The surface this binder covers on a bacterial putative pre-16S rRNA nuclease combines a loop bearing methionine and tryptophan, the adjoining strands, and helices that mix hydrophobic and charged side chains.

Target sequence: MRILGLDVGDKRIGIAISDPMGWTAQGIETLKRQSKEKDLARLVELIHTYEVDTIVCGLPRNMNGTYGPKAEETRRFGDKLQEHFQIPLIYWDERLTTVSAQKTLLQGDVSRAKRKEVVDKIAAVFILQNYLDARAKS

The starting design is a helical minibinder of 85 residues: SREEEKLDRVREVLREALGDPEIAEEAVEKFRIIEREFGGLAPSRLELLIYPYLFMRRYRMRYGVKLSPEEVERIAEAIVERALQ

Computed backbone of the complex, before any changes:
């Protein structure tokens, strides 16, 4: 039973999956967005392949800590996903400082184009990891 | 086997880092499960570093091993360099 983590952006969706024990998250794909139908079809394939039982979707905040237009767009996308499958979807609060600290750890010799793909997967990893860690504490 | 050689190198790193053979063996067993799952995803070097770092961070949380954040990072890098190529 696995948990899928999503970082939904305008052009790309970062995708991560939990290990079977629910200890760690790993990036599996950066989906380049094409259309709602194609994006959905790919996510349904991944949900089936990994036997996902829960989706954790990052919910972005403005710099002042409030939710804005990007959060509303994410909610619309997540609600659309839930219309097509019978598994829970959880919106998970993102924290800017967590992403910044992890970006520092990840600086290395990658190309500009590859860096975008890796960063999106890494964002999804930390969204899911933060959820897994919070769940383990309860 | 190639997987067993990899895990032997991980064991060396963890024995050095954790100091207690029984604790190190427990960590190796958990790492084996996680490595089996994620080792086939063909990750970049940066993704490879994240995976061992998250493992060491979670292991530190669960078992109360006294490791500084800097030690967690160093051990994760050692795992990548010496075992995961």
């Amino acid at each position: 039973m696995r948990i899928l983590g999503l970082d939904v952006g305008d052009k790309r969706i970062g995708i991560a999956i939990s290990d079977p024990m629910g200890w760690t998250a790993q990036g599996i794909e950066t989906l380049k967005r094409q259309s709602k139908e194609k994006d959905l079809a790919r996510l349904v394939e991944l949900i089936h392949t990994y036997e996902v039982d829960t989706i954790v979707c990052g919910l972005p905040r403005n710099m002042n800590g409030t939710y804005g237009p990007k959060a509303e767009e994410t909610r619309r996308f997540g609600d659309k996903l839930q219309e097509h499958f019978q598994i829970p979807l959880i919106y998970w609060d993102e924290r800017l400082t967590t992403v910044s600290a992890q970006k520092t750890l990840l600086q290395g010799d990658v190309s500009r184009a590859k860096r975008k793909e890796v960063v999106d997967k890494i964002a999804a990893v930390f969204i899911l990891q933060n959820y897994l860690d919070a769940r383990a504490k309860s | 086997s190639r997987e067993e050689e990899k895990l032997d190198r991980v064991r060396e790193v963890l024995r050095e880092a954790l100091g207690d053979p029984e604790i190190a063996e427990e960590a190796v067993e958990k790492f084996r499960i996680i490595e089996r799952e994620f080792g086939g995803l063909a990750p970049s070097r940066l993704e490879l570093l994240i995976y061992p770092y998250l493992f060491m961070r979670r292991y530190r949380m669960r078992y109360g091993v006294k490791l500084s954040p800097e030690e967690v990072e160093r051990i994760a890098e050692a795992i990548v360099e010496r075992a995961l190529q």

Every structure and binding outcome here is computed, and none is measured. Each candidate makes its replacements in the baseline, the best design so far.

## Candidate 1

Binder R58, in helix 3, lies against target W23, hydrogen-bonds to its backbone and forms a salt bridge with target D133. Does R58L improve, impair or maintain binding?

It is predicted to impair it. No reliable binding position emerges, probably because leucine can make neither polar interaction.

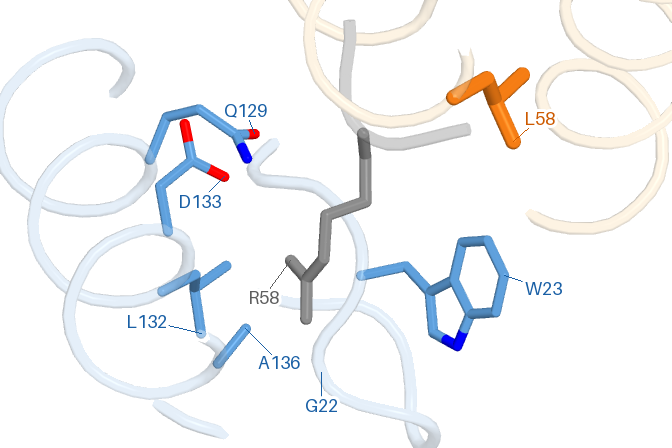
R58L near target W23 and D133, with the old side chain gray, the new one orange and target residues blue. Throughout, dashed lines are the polar contacts of just the one model drawn; the text counts only contacts that most of the models share.

## Candidate 2

In helix 2, binder E37 pairs with target R2 and touches target P20. What does E37M do to affinity?

It lowers predicted affinity and leaves the binder's placement uncertain. Methionine offers length without charge, suggesting that the salt bridge matters.

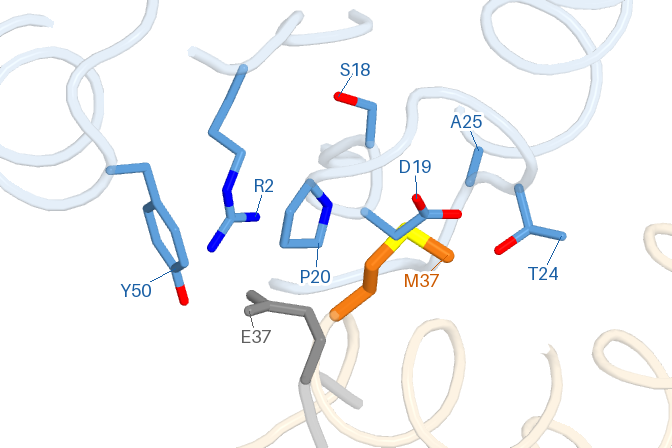
E37M overlaid on the baseline pose, near target R2 and P20.

## Candidate 3

Binder V28, in helix 2, has no consistent target contact, while loop residue P43 grazes target Q26. Is V28Y/P43V at least as good as the baseline?

No, its predicted binding falls short. The complex is uncertain, and the sparse contacts single out neither replacement.

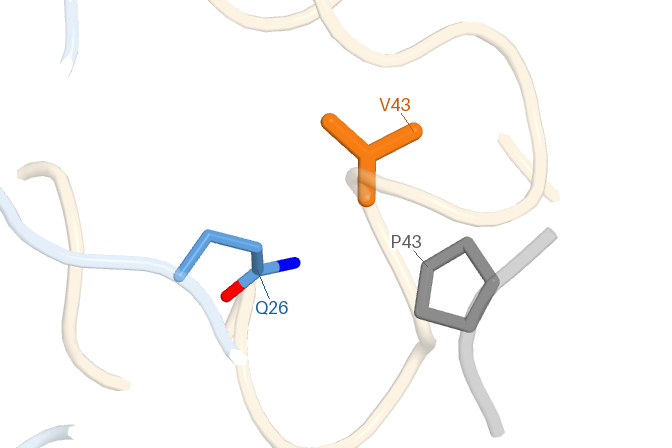
P43V overlaid on the baseline pose, beside target Q26.

## Candidate 4

Binder E47, in helix 3, forms a salt bridge with target K121. Will E47H strengthen, weaken or preserve binding?

It is expected to weaken it. The binder has no clear placement, plausibly because histidine, usually neutral, cannot supply the charge that attracts lysine.

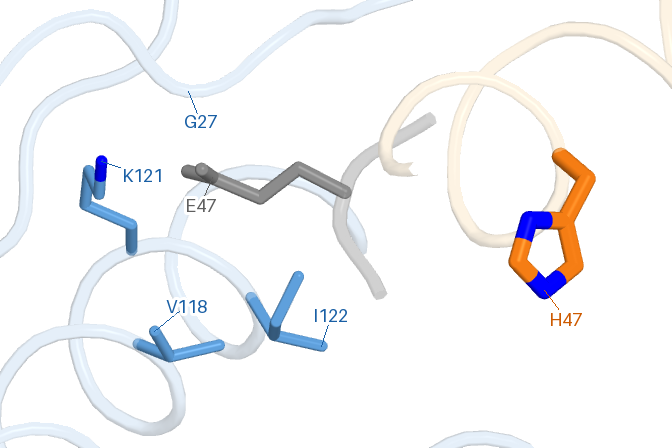
E47H overlaid on the baseline pose, near target K121.

## Candidate 5

E47F puts a hydrophobic ring in place of that same partner of target K121. What happens to affinity?

Computed affinity falls, again without a dependable pose. Both rings remove the carboxylate, which points to a need for negative charge here.

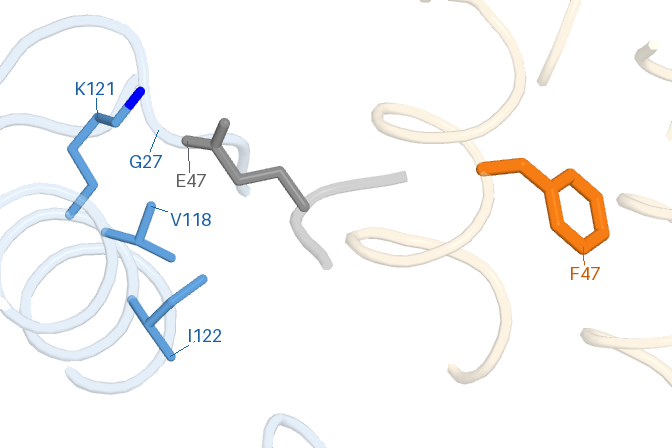
E47F overlaid on the baseline pose, near target V118, K121 and I122.

## Candidate 6

Binder L46, in helix 3, rests against target V110 and V118. Does L46Y keep up with the baseline?

Yes, it roughly matches it in predicted binding, but is not carried forward. Tyrosine keeps both contacts and adds target L105, while binder Y59 gains target W23. This patch seems to accept a larger side chain without rewarding it.

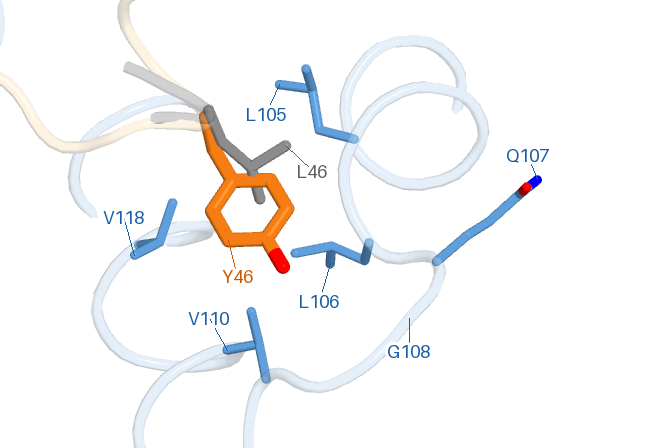
L46Y among target L105, V110 and V118.

## Candidate 7

Binder L54, in helix 3, nestles among target T24, F126 and Q129. Does L54S help binding, hurt it or make no difference?

It hurts modelled binding, and the arrangement becomes uncertain. Small, polar serine probably leaves a gap where leucine provides hydrophobic packing.

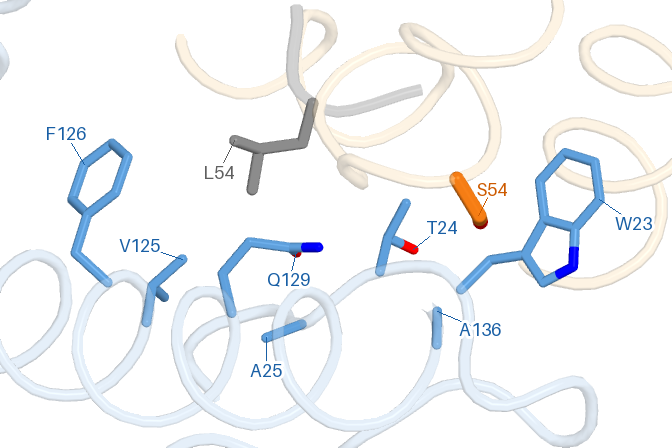
L54S overlaid on the baseline pose, near target T24, F126 and Q129.

## Candidate 8

Binder Y53, also in helix 3, makes no persistent target contact. How does Y53F affect affinity?

It lowers predicted affinity, with no trustworthy placement. Only a hydroxyl is removed, and the contacts do not explain its importance.

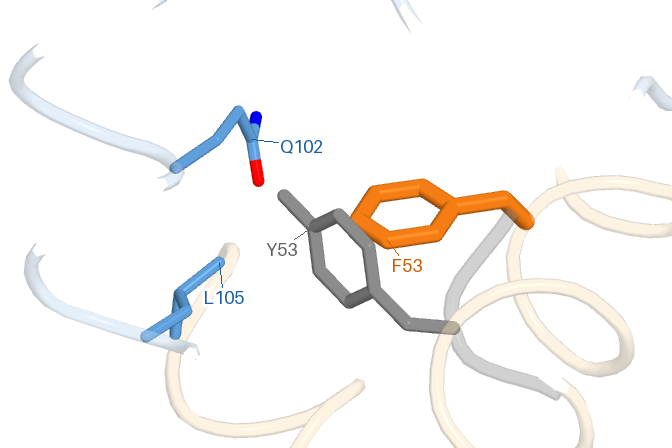
Y53F overlaid on the baseline pose, near target Q102 and L105.

## Candidate 9

Binder F55, in helix 3, leans on target W23. Is F55Y at least the baseline's equal?

No, it is predicted to fall short, and its pose is unreliable. The added hydroxyl may be costly to bury beside tryptophan without a hydrogen-bond partner.

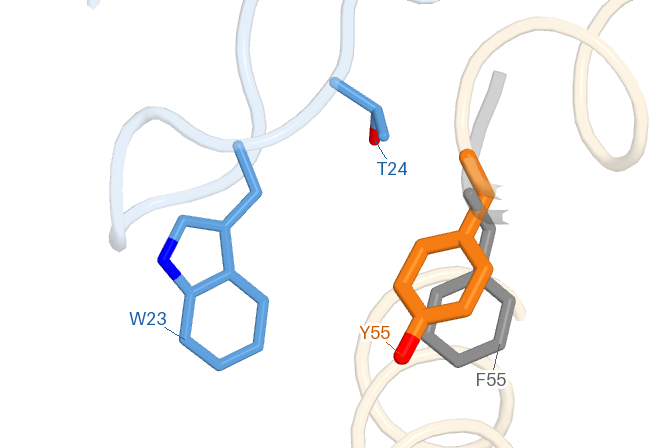
F55Y beside target W23 and T24.

## Candidate 10

Binder P69, in helix 4, has no regular partner on the target. Does P69D improve, impair or maintain binding?

It greatly improves predicted binding and becomes the baseline. Aspartate has no regular partner either. Elsewhere, binder R58 gains a hydrogen bond to the backbone of target L132, and binder I34 loses target W23. The effect may be indirect, as these contacts hardly explain its size.

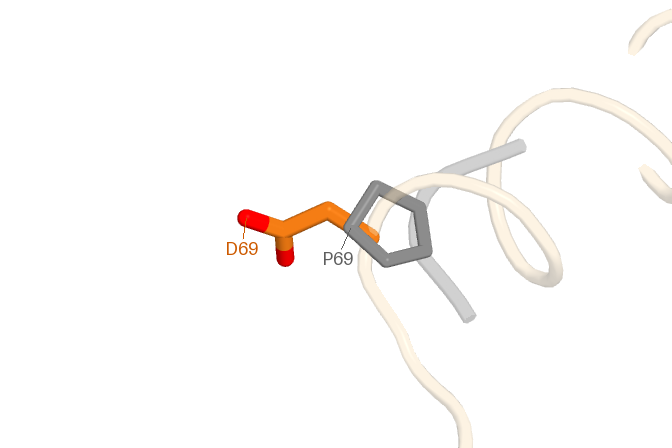
P69D, with no target residue close enough to draw.

## Candidate 11

Binder R62, in helix 3, lies against target W23. What does R62W do to affinity?

It sharply lowers computed affinity, leaving no convincing pose. Flexible arginine may fit along the target's ring in a way that bulky, rigid tryptophan cannot.

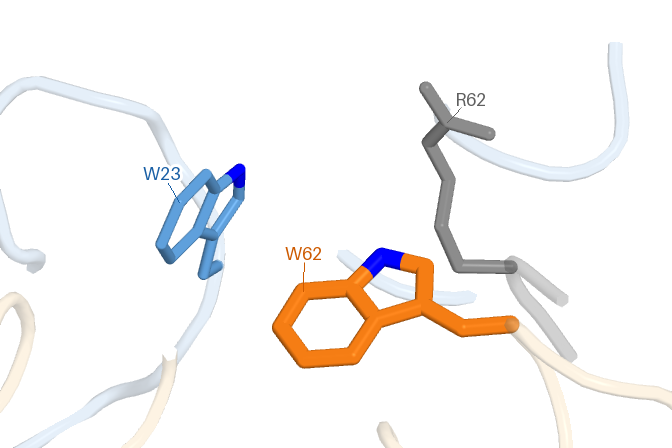
R62W beside target W23.

## Candidate 12

Binder loop residue S44 lacks a steady contact, and E73, in helix 4, only brushes target S100. Does S44W/E73V meet the baseline's standard?

No, it falls far short in the prediction. Neither new side chain engages the target consistently. Binder I50, R57 and M61 gain contacts with target F126, N130 and D133 respectively, while binder L46, L54 and R58 lose target L105, T24 and L132. This suggests an unfavorable shift, attributable to neither replacement alone.

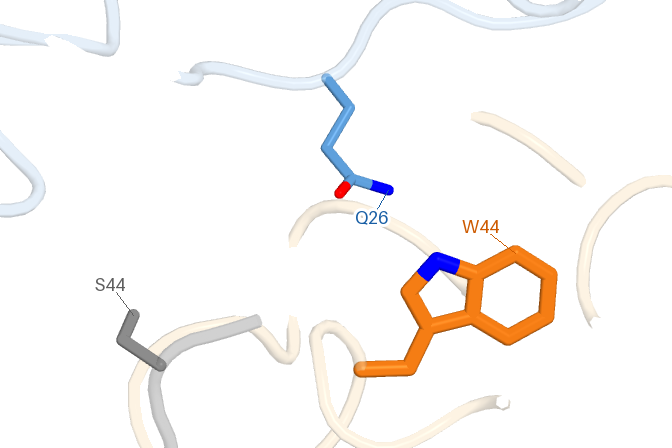
S44W near target Q26, with the old binder overlaid on the new pose.

## Candidate 13

S44D gives that same unengaged loop position a negative charge. Is binding strengthened, weakened or maintained?

Predicted binding is about the same, so the baseline stays. Aspartate forms a salt bridge with target K114, and binder L46 gains target I122. Competition from water may leave the new charge pair little net benefit.

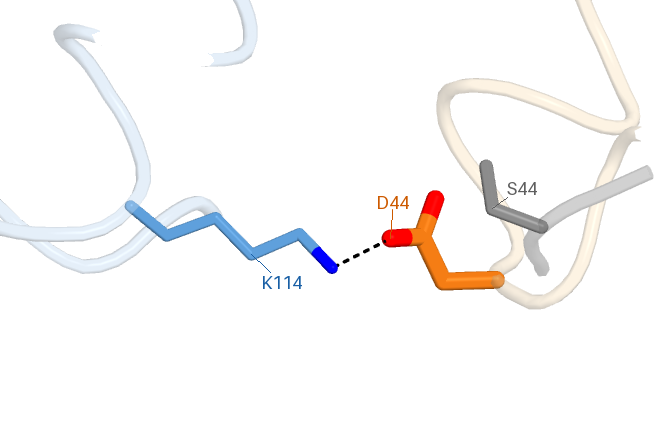
S44D beside target K114, with the old binder overlaid on the new pose.

## Candidate 14

Binder E37 still meets target R2 and P20, while binder I50, in helix 3, touches target L105 and I122. Where does E37Q/I50F take affinity?

Predicted affinity drops steeply, and the placement is unresolved. Lost charge, crowding by the ring, or both could be responsible.

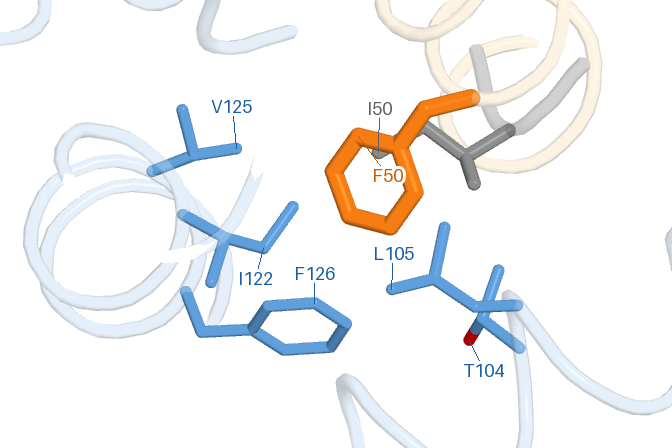
I50F among target L105, I122 and F126.

## Candidate 15

Binder F38, in helix 2, sits against target Q26. Can F38T match or beat the baseline?

No, its modelled binding falls far short, with no dependable pose. Threonine is probably too small to cover the surface beneath the ring.

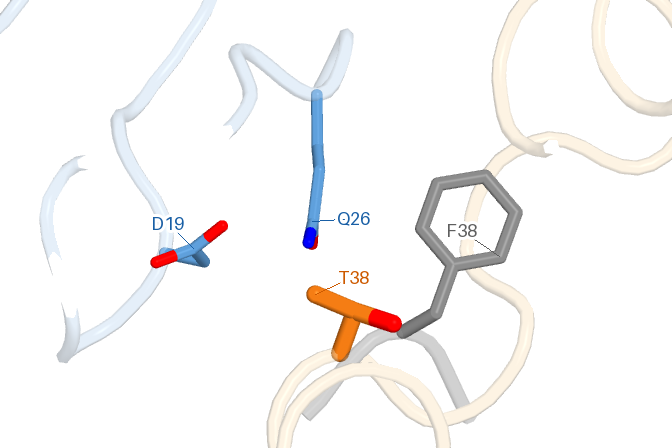
F38T overlaid on the baseline pose, near target D19 and Q26.

## Candidate 16

E37Q now comes alone, changing the binder's partner for target R2 and P20. Does it improve, impair or maintain binding?

It is predicted to impair it severely, leaving the complex uncertain. Glutamine keeps roughly the same shape, so charge is the likely requirement. This replacement suffices for a large loss, and the effect of I50F remains unknown.

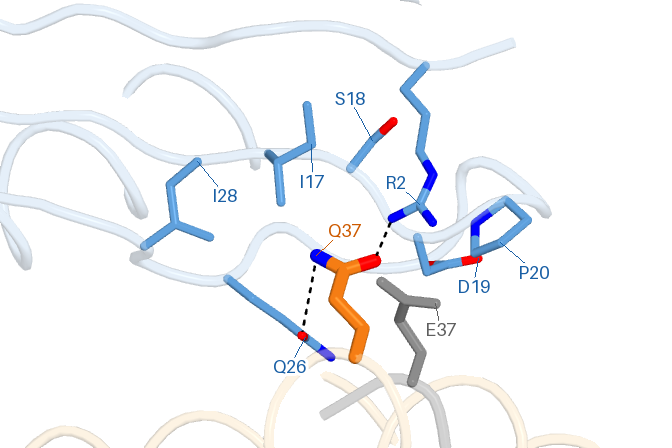
E37Q near target R2 and P20.

## Candidate 17

Binder E73 makes only glancing contact with target S100. What does the charge reversal E73R do to affinity?

It raises predicted affinity and joins P69D in the baseline. Arginine touches target T104 and L105 and hydrogen-bonds to their backbone, while binder L46 gains target I122 and binder Y53 gains target L105. Its reach and ability to donate hydrogen bonds probably help anchor helix 4.

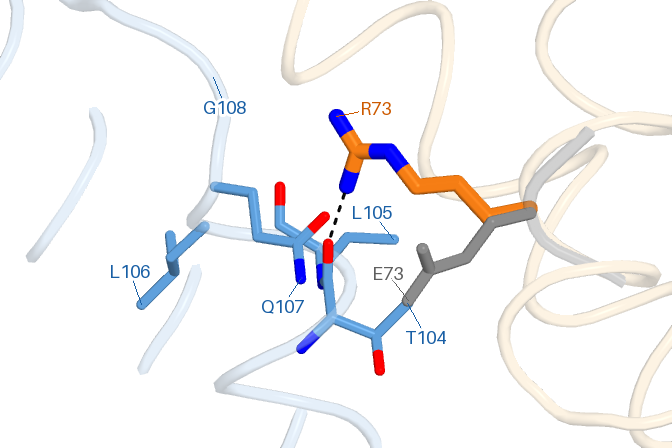
E73R near target T104 and L105, with the old binder overlaid on the new pose.

## Candidate 18

Neither binder D8, in helix 1, nor loop residue P43 holds a steady target contact in this baseline. Is D8E/P43E at least as good?

Yes, it surpasses the baseline in predicted binding, and both replacements are kept. Binder E43 forms a salt bridge with target K121, while E8 remains unengaged. Binder S44, L46 and Y53 gain target V118, D109 and L106 respectively, while binder I50 and R73 lose packing against target L105 and T104. The bridge is a plausible contributor, but neither replacement is tested alone.

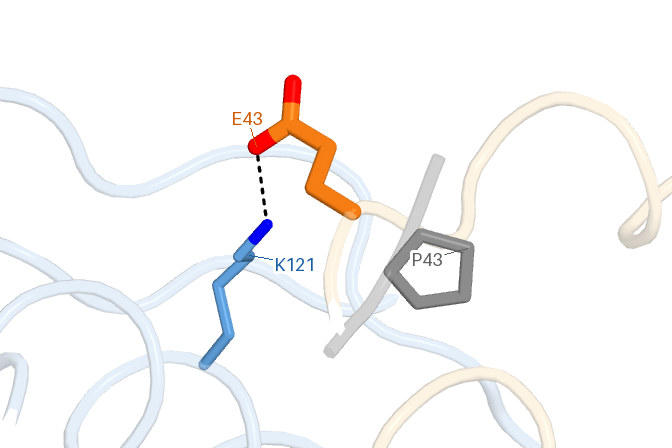
P43E beside target K121.

## Candidate 19

Binder E37 retains target R2 and P20, and binder F38 now covers target S18, D19, T24, A25 and Q26. Does E37R/F38Y strengthen, weaken or preserve binding?

It is expected to weaken it greatly. Arginine finds no steady partner, tyrosine keeps only target Q26, and binder I33, L41 and S44 lose target P20, I28 and V118 respectively. Repulsion from target R2 and a poorly accommodated hydroxyl could both contribute.

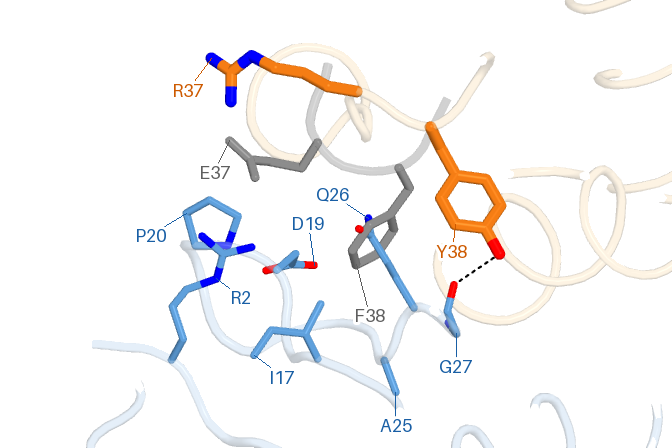
E37R/F38Y near target R2, P20 and Q26.

## What the predictions favor

The best design carries D8E/P43E/P69D/E73R. Its predicted binding is far better than the start's, and its interface is confidently modelled.

Final sequence: SREEEKLERVREVLREALGDPEIAEEAVEKFRIIEREFGGLAESRLELLIYPYLFMRRYRMRYGVKLSDEEVRRIAEAIVERALQ

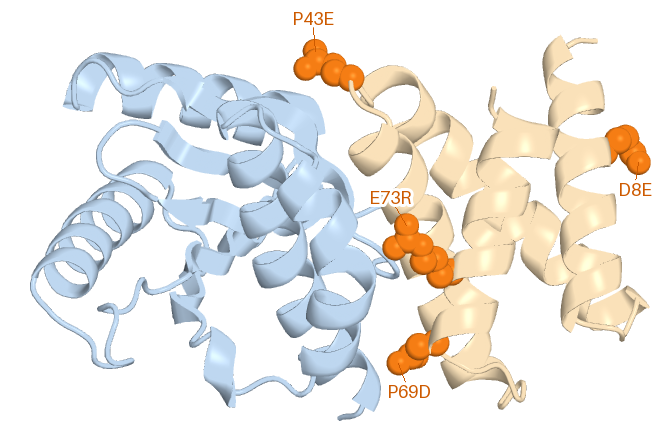
The final complex, with the target pale blue, the binder pale orange and side chains that differ from the start as orange spheres.

Binder helices 2 and 3 carry most of the interface. The predictions favor negative charge at E37 and E47, facing target R2 and K121, and arginine at position 58 to link target D133 with the target backbone. They favor hydrophobic bulk at binder F38 and L54, with binder F55 and R62 against target W23. Binder position 46 accepts leucine or tyrosine.

Around this core, they favor binder D69, which in the final complex touches target L105, and binder R73, which bonds to that residue's backbone and pairs with target D109, despite the like charge of target R112 nearby. Binder E43, favored together with E8, gives target K121 a second acidic partner.

The predictions argue against removing the binder's charges at 37, 47 or 58, putting small polar residues at 38 or 54, adding a hydroxyl at 55 or removing one at 53, and placing tryptophan at 62.